The target was a YolD-like protein from Bacillaceae.

Target sequence: MIMPEHVEMLNEWYESENFVEKPILSEDQLQEMKQTIQEAVKFKRKIFIFFYDNGKVGLVEGIIKGHGMGKLEVENNDGVDYLAPSEVVDVSIV

Starting nanobody (VHH), numbered sequentially along the chain: QVQLVESGGGLVQPGGSLRLSCAASGFTFDDYTMNWYRQVPGQGLEWVTSIIFTGNANYADSVKGRFTVSRDNPKSTVSLQMNSLKPEDTGVYYCMAEDLFFSNDQHWGQGTQVTVSS

Predicted starting complex, target first:
């Protein structure tokens, strides 16, 4: 059984030491992500977007507002995030 | 075979208006983000606007409030309404289609000339 302070320490250790290679996505995975994004945009659904950034996977949550110039525009409570589609590794509608 | 064909260019005086059209074929139009770019003489290619399948659009600062992009998905066309034209809007306007994930190749039209001159 892990005490609460040990859980926090383990999470920090994993985040600081566990670099991953960029996932290679299949055509089927890319098609599924595209369909999920199109559904989220069509119905203005909030979406989780997991993206690769320098050895780590990050998360942006928000409403997709657009695409162009090689960027997805994602609006959330604190402003707007811009993500390259080539760095997206997974998406999920909230 | 993918084709994008622009039309509607011409000569117009400053303050005038033009409407460009781009007819697409050979791909699933609804899956693509549609773009307008322009080539100004002696300068590089400049992004003008992008529009996704739902009609949400983004614009370059230099054209906001003057240009409006729209798309007619059943007809596989994208249009650019250009109002309050300025001499600096002169150039060859290109339609470009891109998929969110699946394109190594962007699909480009051959362009239509817009000339804004007194």
């Amino acid at each position: 059984m892990i005490m609460p302070e040990h859980v926090e320490m383990l999470n920090e250790w994993y985040e600081s030491e566990n670099f991953v290679e960029k996932p290679i996505l299949s055509e089927d995975q890319l098609q599924e992500m595209k369909q999920t994004i199109q559904e989220a945009v069509k119905f203005k659904r909030k979406i989780f977007i997991f993206f690769y950034d320098n050895g780590k996977v990050g998360l942006v949550e928000g409403i997709i507002k657009g695409h162009g110039m090689g960027k997805l525009e994602v609006e959330n409570n604190d402003g707007v995030d811009y993500l390259a589609p080539s760095e997206v590794v997974d998406v999920s509608i909230v | 075979q993918v084709q994008l064909v622009e039309s509607g260019g011409g000569l117009v005086q400053p303050g005038g208006s033009l409407r460009l059209s781009c007819a697409a074929s050979g791909f699933t139009f609804d899956d693509y983000t549609m773009n307008w770019y322009r080539q100004v003489p002696g300068q590089g290619l400049e992004w003008v606007t992008s529009i996704i399948f739902t009609g949400n659009a983004n614009y370059a600062d230099s054209v906001k409030g003057r240009f409006t992009v729209s798309r007619d998905n059943p007809k596989s066309t994208v249009s650019l309404q250009m109002n309050s034209l300025k001499p600096e809007d002169t150039g060859v306007y290109y339609c470009m289609a891109e998929d969110l994930f699946f394109s190594n190749d962007q699909h480009w039209g051959q362009g239509t000339q817009v000339t804004v001159s007194s």

All structures and binding effects described here were computed, and none was measured.

The first mutant was Ser50→Thr in the binder's CDR2, where serine had only grazed target His67, Gly68 and Met69. Predicted affinity was far lower than for the starting design. No reliable complex emerged, possibly because the added methyl group had no room.

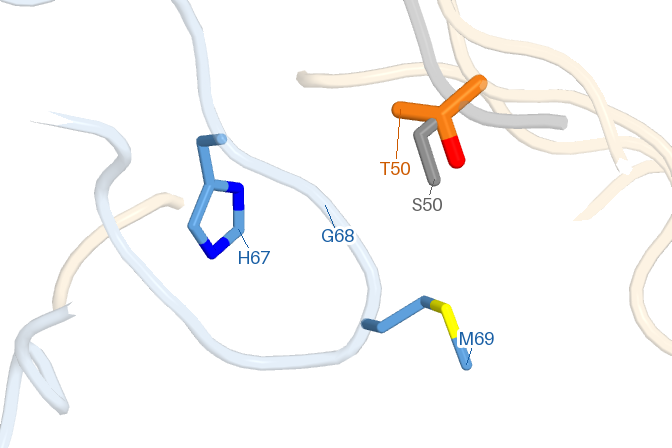
Ser50→Thr beside target His67, Gly68 and Met69, with the old side chain gray, the new one orange and target residues blue. Here and below, any dashes link polar atoms that lie close in one sampled model; the text follows the consensus of the predictions, so the two can differ.

Thr54→Asn, also in CDR2, replaced a residue that rested against Val41 on a target helix. The modelled interaction got stronger, and this became the best design so far. Asn54 kept the packing and added a hydrogen bond to the Val41 backbone, while binder Ile52 also gained contact with that valine. The amide probably reached a main-chain partner that the shorter threonine could not.

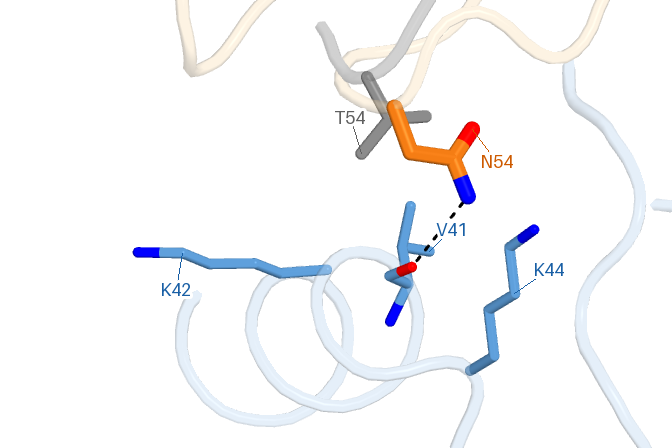
Thr54→Asn with target Val41, Lys42 and Lys44.

With Asn54 carried forward, Asp31→Asn altered a CDR1 residue that lay against target Lys34 and Gln38, forming a salt bridge with the first and a hydrogen bond with the second. The substitution was expected to reduce affinity. Asn31 barely reached either partner, suggesting that a similar shape was insufficient without the negative charge.

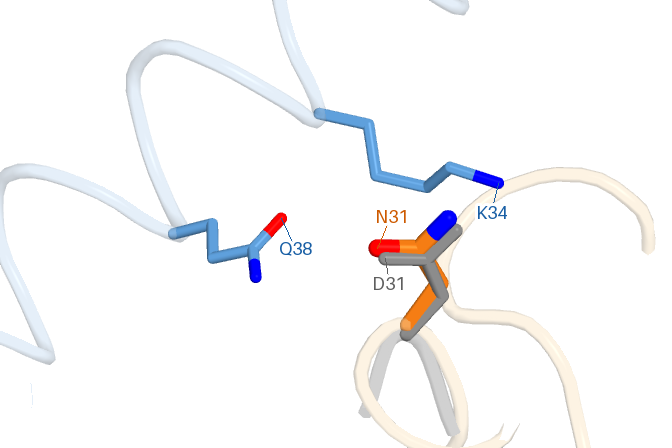
Asp31→Asn with target Lys34 and Gln38.

In CDR2, Asn58→Arg changed a side chain that hydrogen-bonded to target Glu73. By the model, this mutant was less likely to bind. Arginine formed a salt bridge with Glu73 and a hydrogen bond to the target Gly68 backbone, but binder Ile52 lost contact with target Val41. Accommodating the long side chain may have cost more than the new bonds returned.

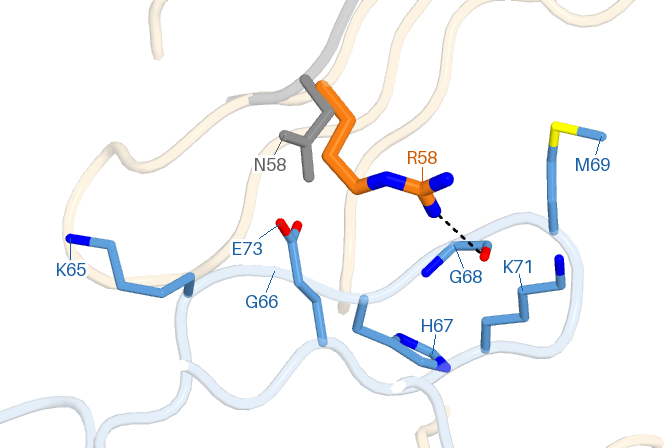
Asn58→Arg near target Lys65 through Met69, Lys71 and Glu73.

Ser50→Leu revisited the CDR2 serine, which sat lightly against target His67 and Gly68. The modelled interaction got much weaker, and the nanobody could not be placed with confidence. Together with the threonine result, this suggested a space too tight for larger side chains.

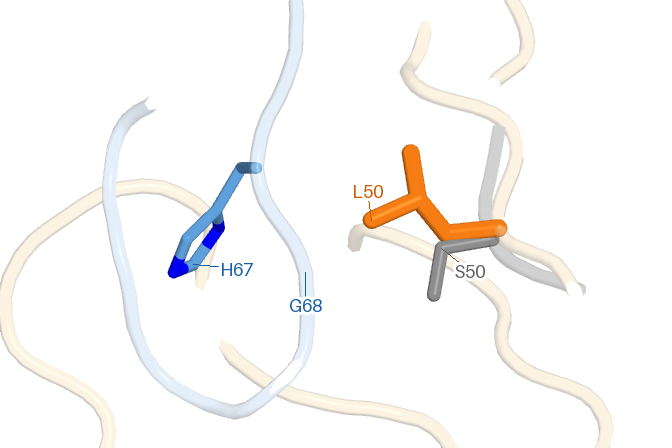
Ser50→Leu beside target His67 and Gly68.

In CDR3, Glu98→Leu replaced a glutamate that leaned on target His67. Predicted affinity fell sharply. There was no dependable pose to inspect, but a branched hydrocarbon may have been a poor substitute for a carboxylate beside the polar imidazole ring.

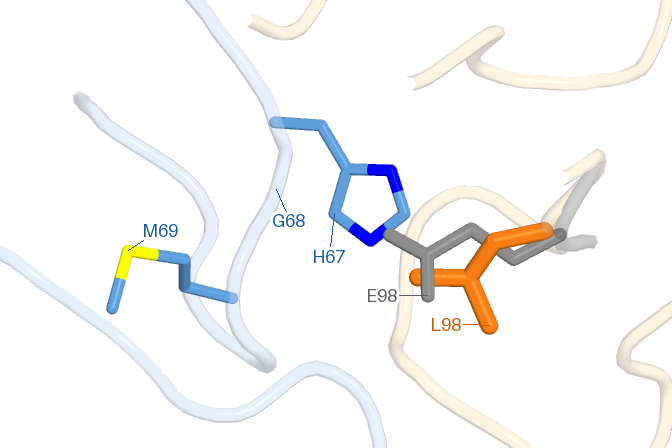
Glu98→Leu, laid onto the earlier design's pose, with target His67, Gly68 and Met69.

Phe53→Leu exchanged a CDR2 aromatic ring that lay against target Lys42. Predicted affinity was higher, and Leu53 joined Asn54 in the best design so far. The leucine only brushed target Gln38, Val41 and Lys42, and binder Asp31 lost a side-chain hydrogen bond to Gln38, so the contacts did not explain the gain. A smaller residue may simply have fitted more easily beside the helix.

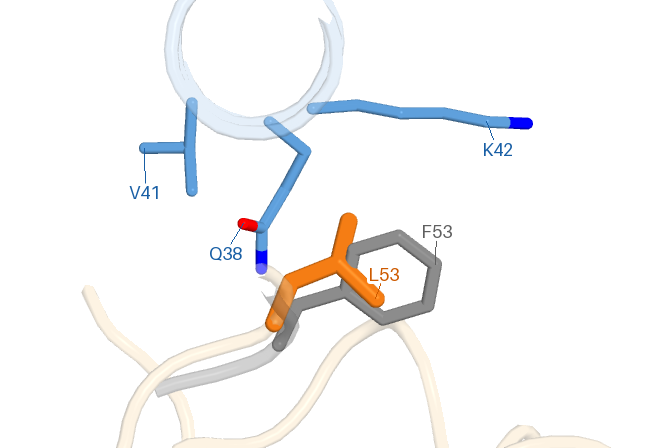
Phe53→Leu with target Gln38, Val41 and Lys42.

Phe102→Gln changed the CDR3 residue covering Glu27, Leu30 and Gln31 on the target's helical surface. The modelled interaction weakened. Glutamine found no consistent partner, probably because a flexible polar chain could not replace a broad ring against Leu30 and the aliphatic parts of its neighbours.

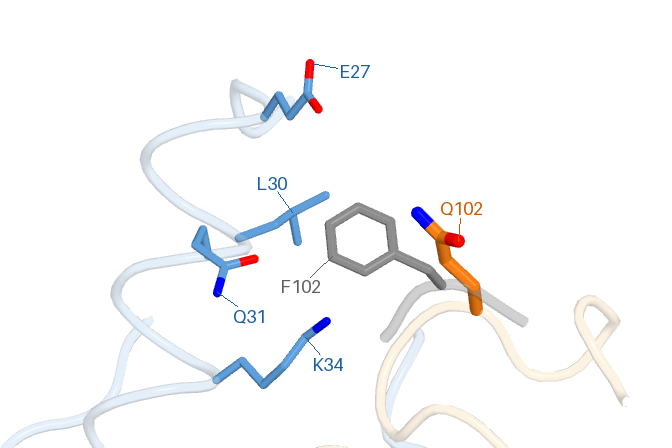
Phe102→Gln with target Glu27, Leu30, Gln31 and Lys34.

Nearby in CDR3, Leu100→Pro replaced a side chain nestled among target Ile37, His67 and Pro85. The model rated this mutant far less likely to bind and gave no trustworthy arrangement for it. Proline shortens the side chain and restricts the backbone, so both packing and loop shape may have suffered.

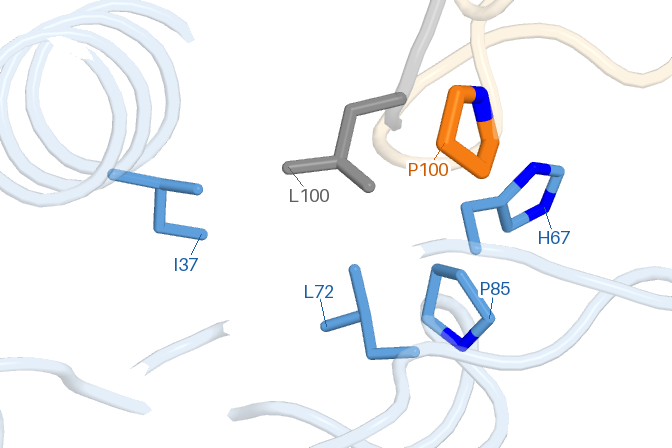
Leu100→Pro among target Ile37, His67, Leu72 and Pro85.

Asn54→Leu returned to the CDR2 residue that touched target Val41 and hydrogen-bonded to its backbone. Predicted affinity was much lower. Leucine preserved the packing but could not form that bond, and binder Asp31 traded its backbone hydrogen bond with target Gln38 for a side-chain one. Threonine, asparagine and leucine had all contacted Val41, so the hydrogen bond was the likeliest reason asparagine fared best.

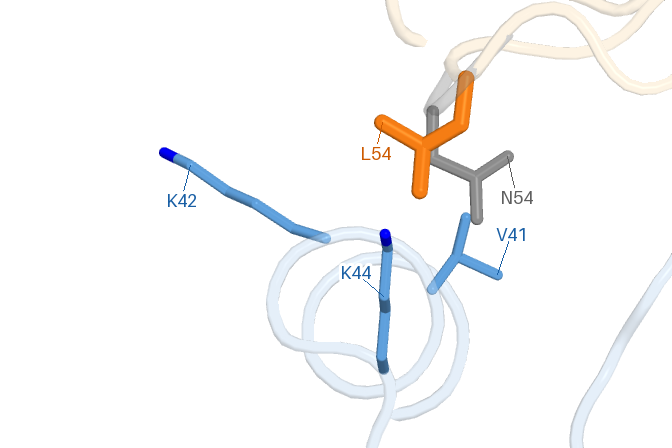
Asn54→Leu with target Val41, Lys42 and Lys44.

Asp99→Tyr altered the CDR3 aspartate that formed a salt bridge with target Lys34. This was expected to reduce affinity greatly, and no convincing complex was found. The loss of the charge pair was a plausible cause, although the bulk of the ring could also have contributed.

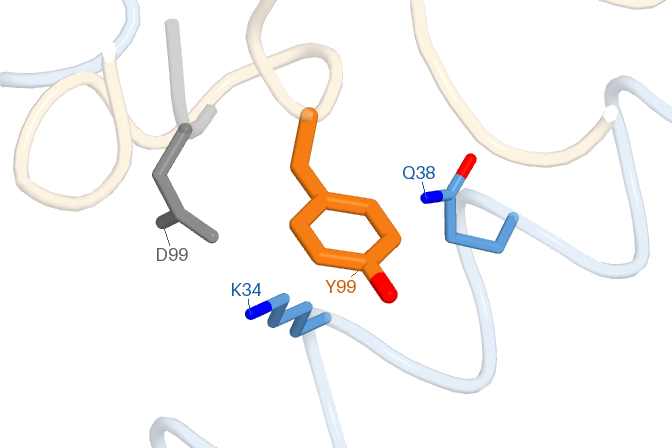
Asp99→Tyr near target Lys34 and Gln38.

Glu98→Asn put a shorter, neutral side chain at the CDR3 position lying against target His67. The modelled interaction got weaker. Asn98 hardly met the histidine, although binder Trp47 and Leu100 gained contacts with target Gly68 and Leu72, respectively. The penalty was smaller than with leucine, suggesting that polarity helped but that glutamate's reach or charge also mattered.

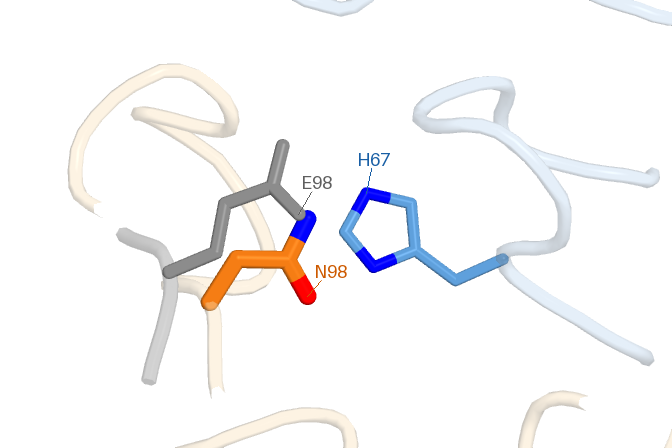
Glu98→Asn beside target His67.

Asp31→Ile changed the CDR1 aspartate, whose steady contact at this stage was a backbone hydrogen bond with target Gln38. By the model, binding became far less likely. Ile31 packed against Gln38 instead, and binder Leu53 settled onto target Gln38 and Val41. This extra packing apparently did not compensate, and both substitutions at position 31 pointed to a preference for an acid near target Lys34.

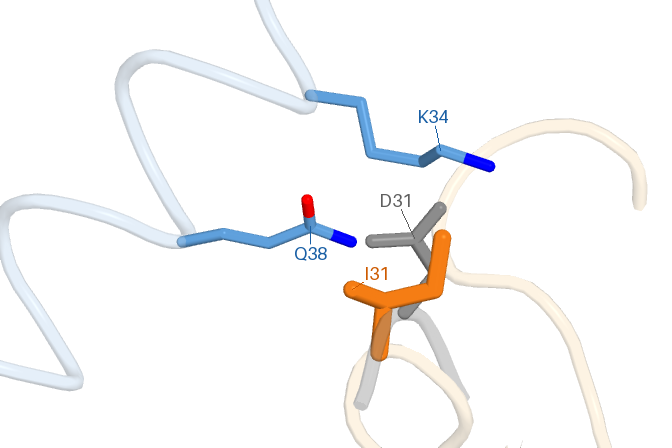
Asp31→Ile with target Lys34 and Gln38.

Asn58→His replaced the CDR2 amide bonded to target Glu73. Predicted affinity dropped steeply, leaving the binding geometry uncertain. Histidine and arginine can both donate hydrogen bonds, so asparagine's advantage may have lain in its compact shape.

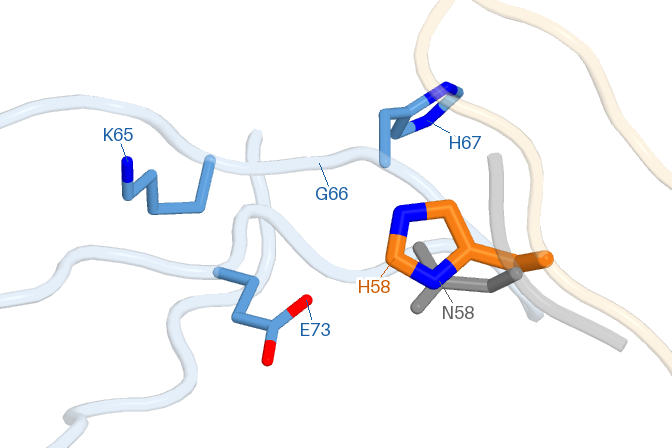
Asn58→His with target Lys65, Gly66, His67 and Glu73.

In CDR1, Thr33→Val changed a residue that both packed against target His67 and hydrogen-bonded to it. The modelled interaction became far weaker. Valine retained the packing without the bond. Elsewhere, binder Asp31 lost its backbone bond with target Gln38, binder Leu100 exchanged target Pro85 for Leu72, and binder Phe102 gained target Lys34. Because valine and threonine are nearly the same shape, the missing hydroxyl was the probable cause.

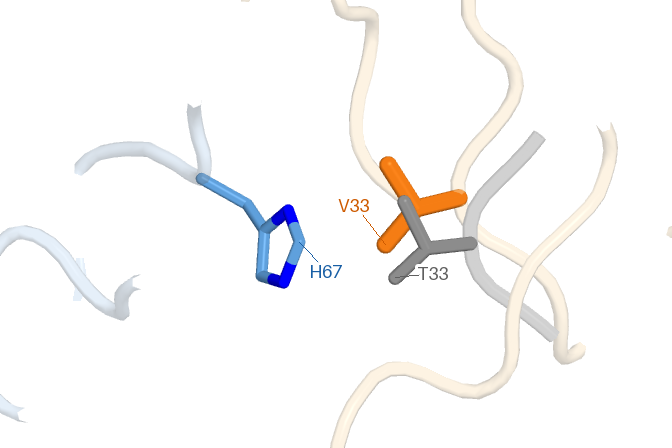
Thr33→Val beside target His67.

Phe101→Trp enlarged the CDR3 ring seated among target Leu30, Met33, Lys34, Ile37, Pro85 and Val88. The substitution was expected to reduce affinity substantially. Tryptophan kept most of those partners but lost Leu30, while binder Leu100 and Phe102 lost target Pro85 and Gln31, respectively. The indole seemed too large for this mostly hydrophobic pocket and may have displaced its neighbours in the loop.

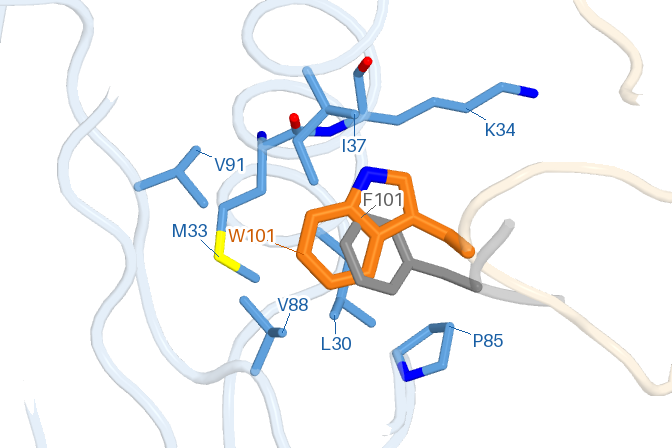
Phe101→Trp among target Leu30, Met33, Lys34, Ile37, Pro85, Val88 and Val91.

The best design overall carried Thr54→Asn/Phe53→Leu. Its predicted affinity was far higher than that of the starting nanobody, and its interface was modelled with confidence.

Final sequence: QVQLVESGGGLVQPGGSLRLSCAASGFTFDDYTMNWYRQVPGQGLEWVTSIILNGNANYADSVKGRFTVSRDNPKSTVSLQMNSLKPEDTGVYYCMAEDLFFSNDQHWGQGTQVTVSS

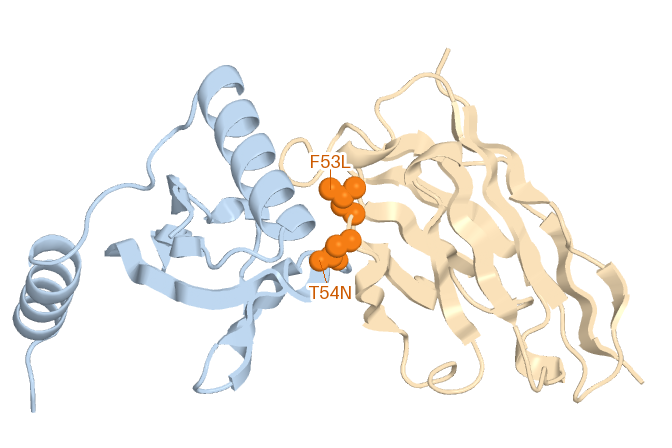
The final complex, with the target pale blue, the binder pale orange and the substituted side chains Leu53 and Asn54 as orange spheres.

For this target, the predictions favored a hydrophobic CDR3 segment, with Leu100, Phe101 and Phe102 covering the surface around target Leu30, Ile37 and Pro85. Around it they favored closely matched polar residues on the binder: acidic Asp31 and Asp99 near target Lys34, the Thr33 hydroxyl and Glu98 against target His67, and compact amides at positions 54 and 58 for the target's Val41 backbone and Glu73. Binder position 50 did best as a small serine, and position 53 did better with leucine than with phenylalanine. The changes to avoid were added bulk at positions 50, 58 and 101, proline at 100, loss of the ring at 102, and removal of the interface's acids or hydrogen-bonding groups, even where the replacement brought new packing.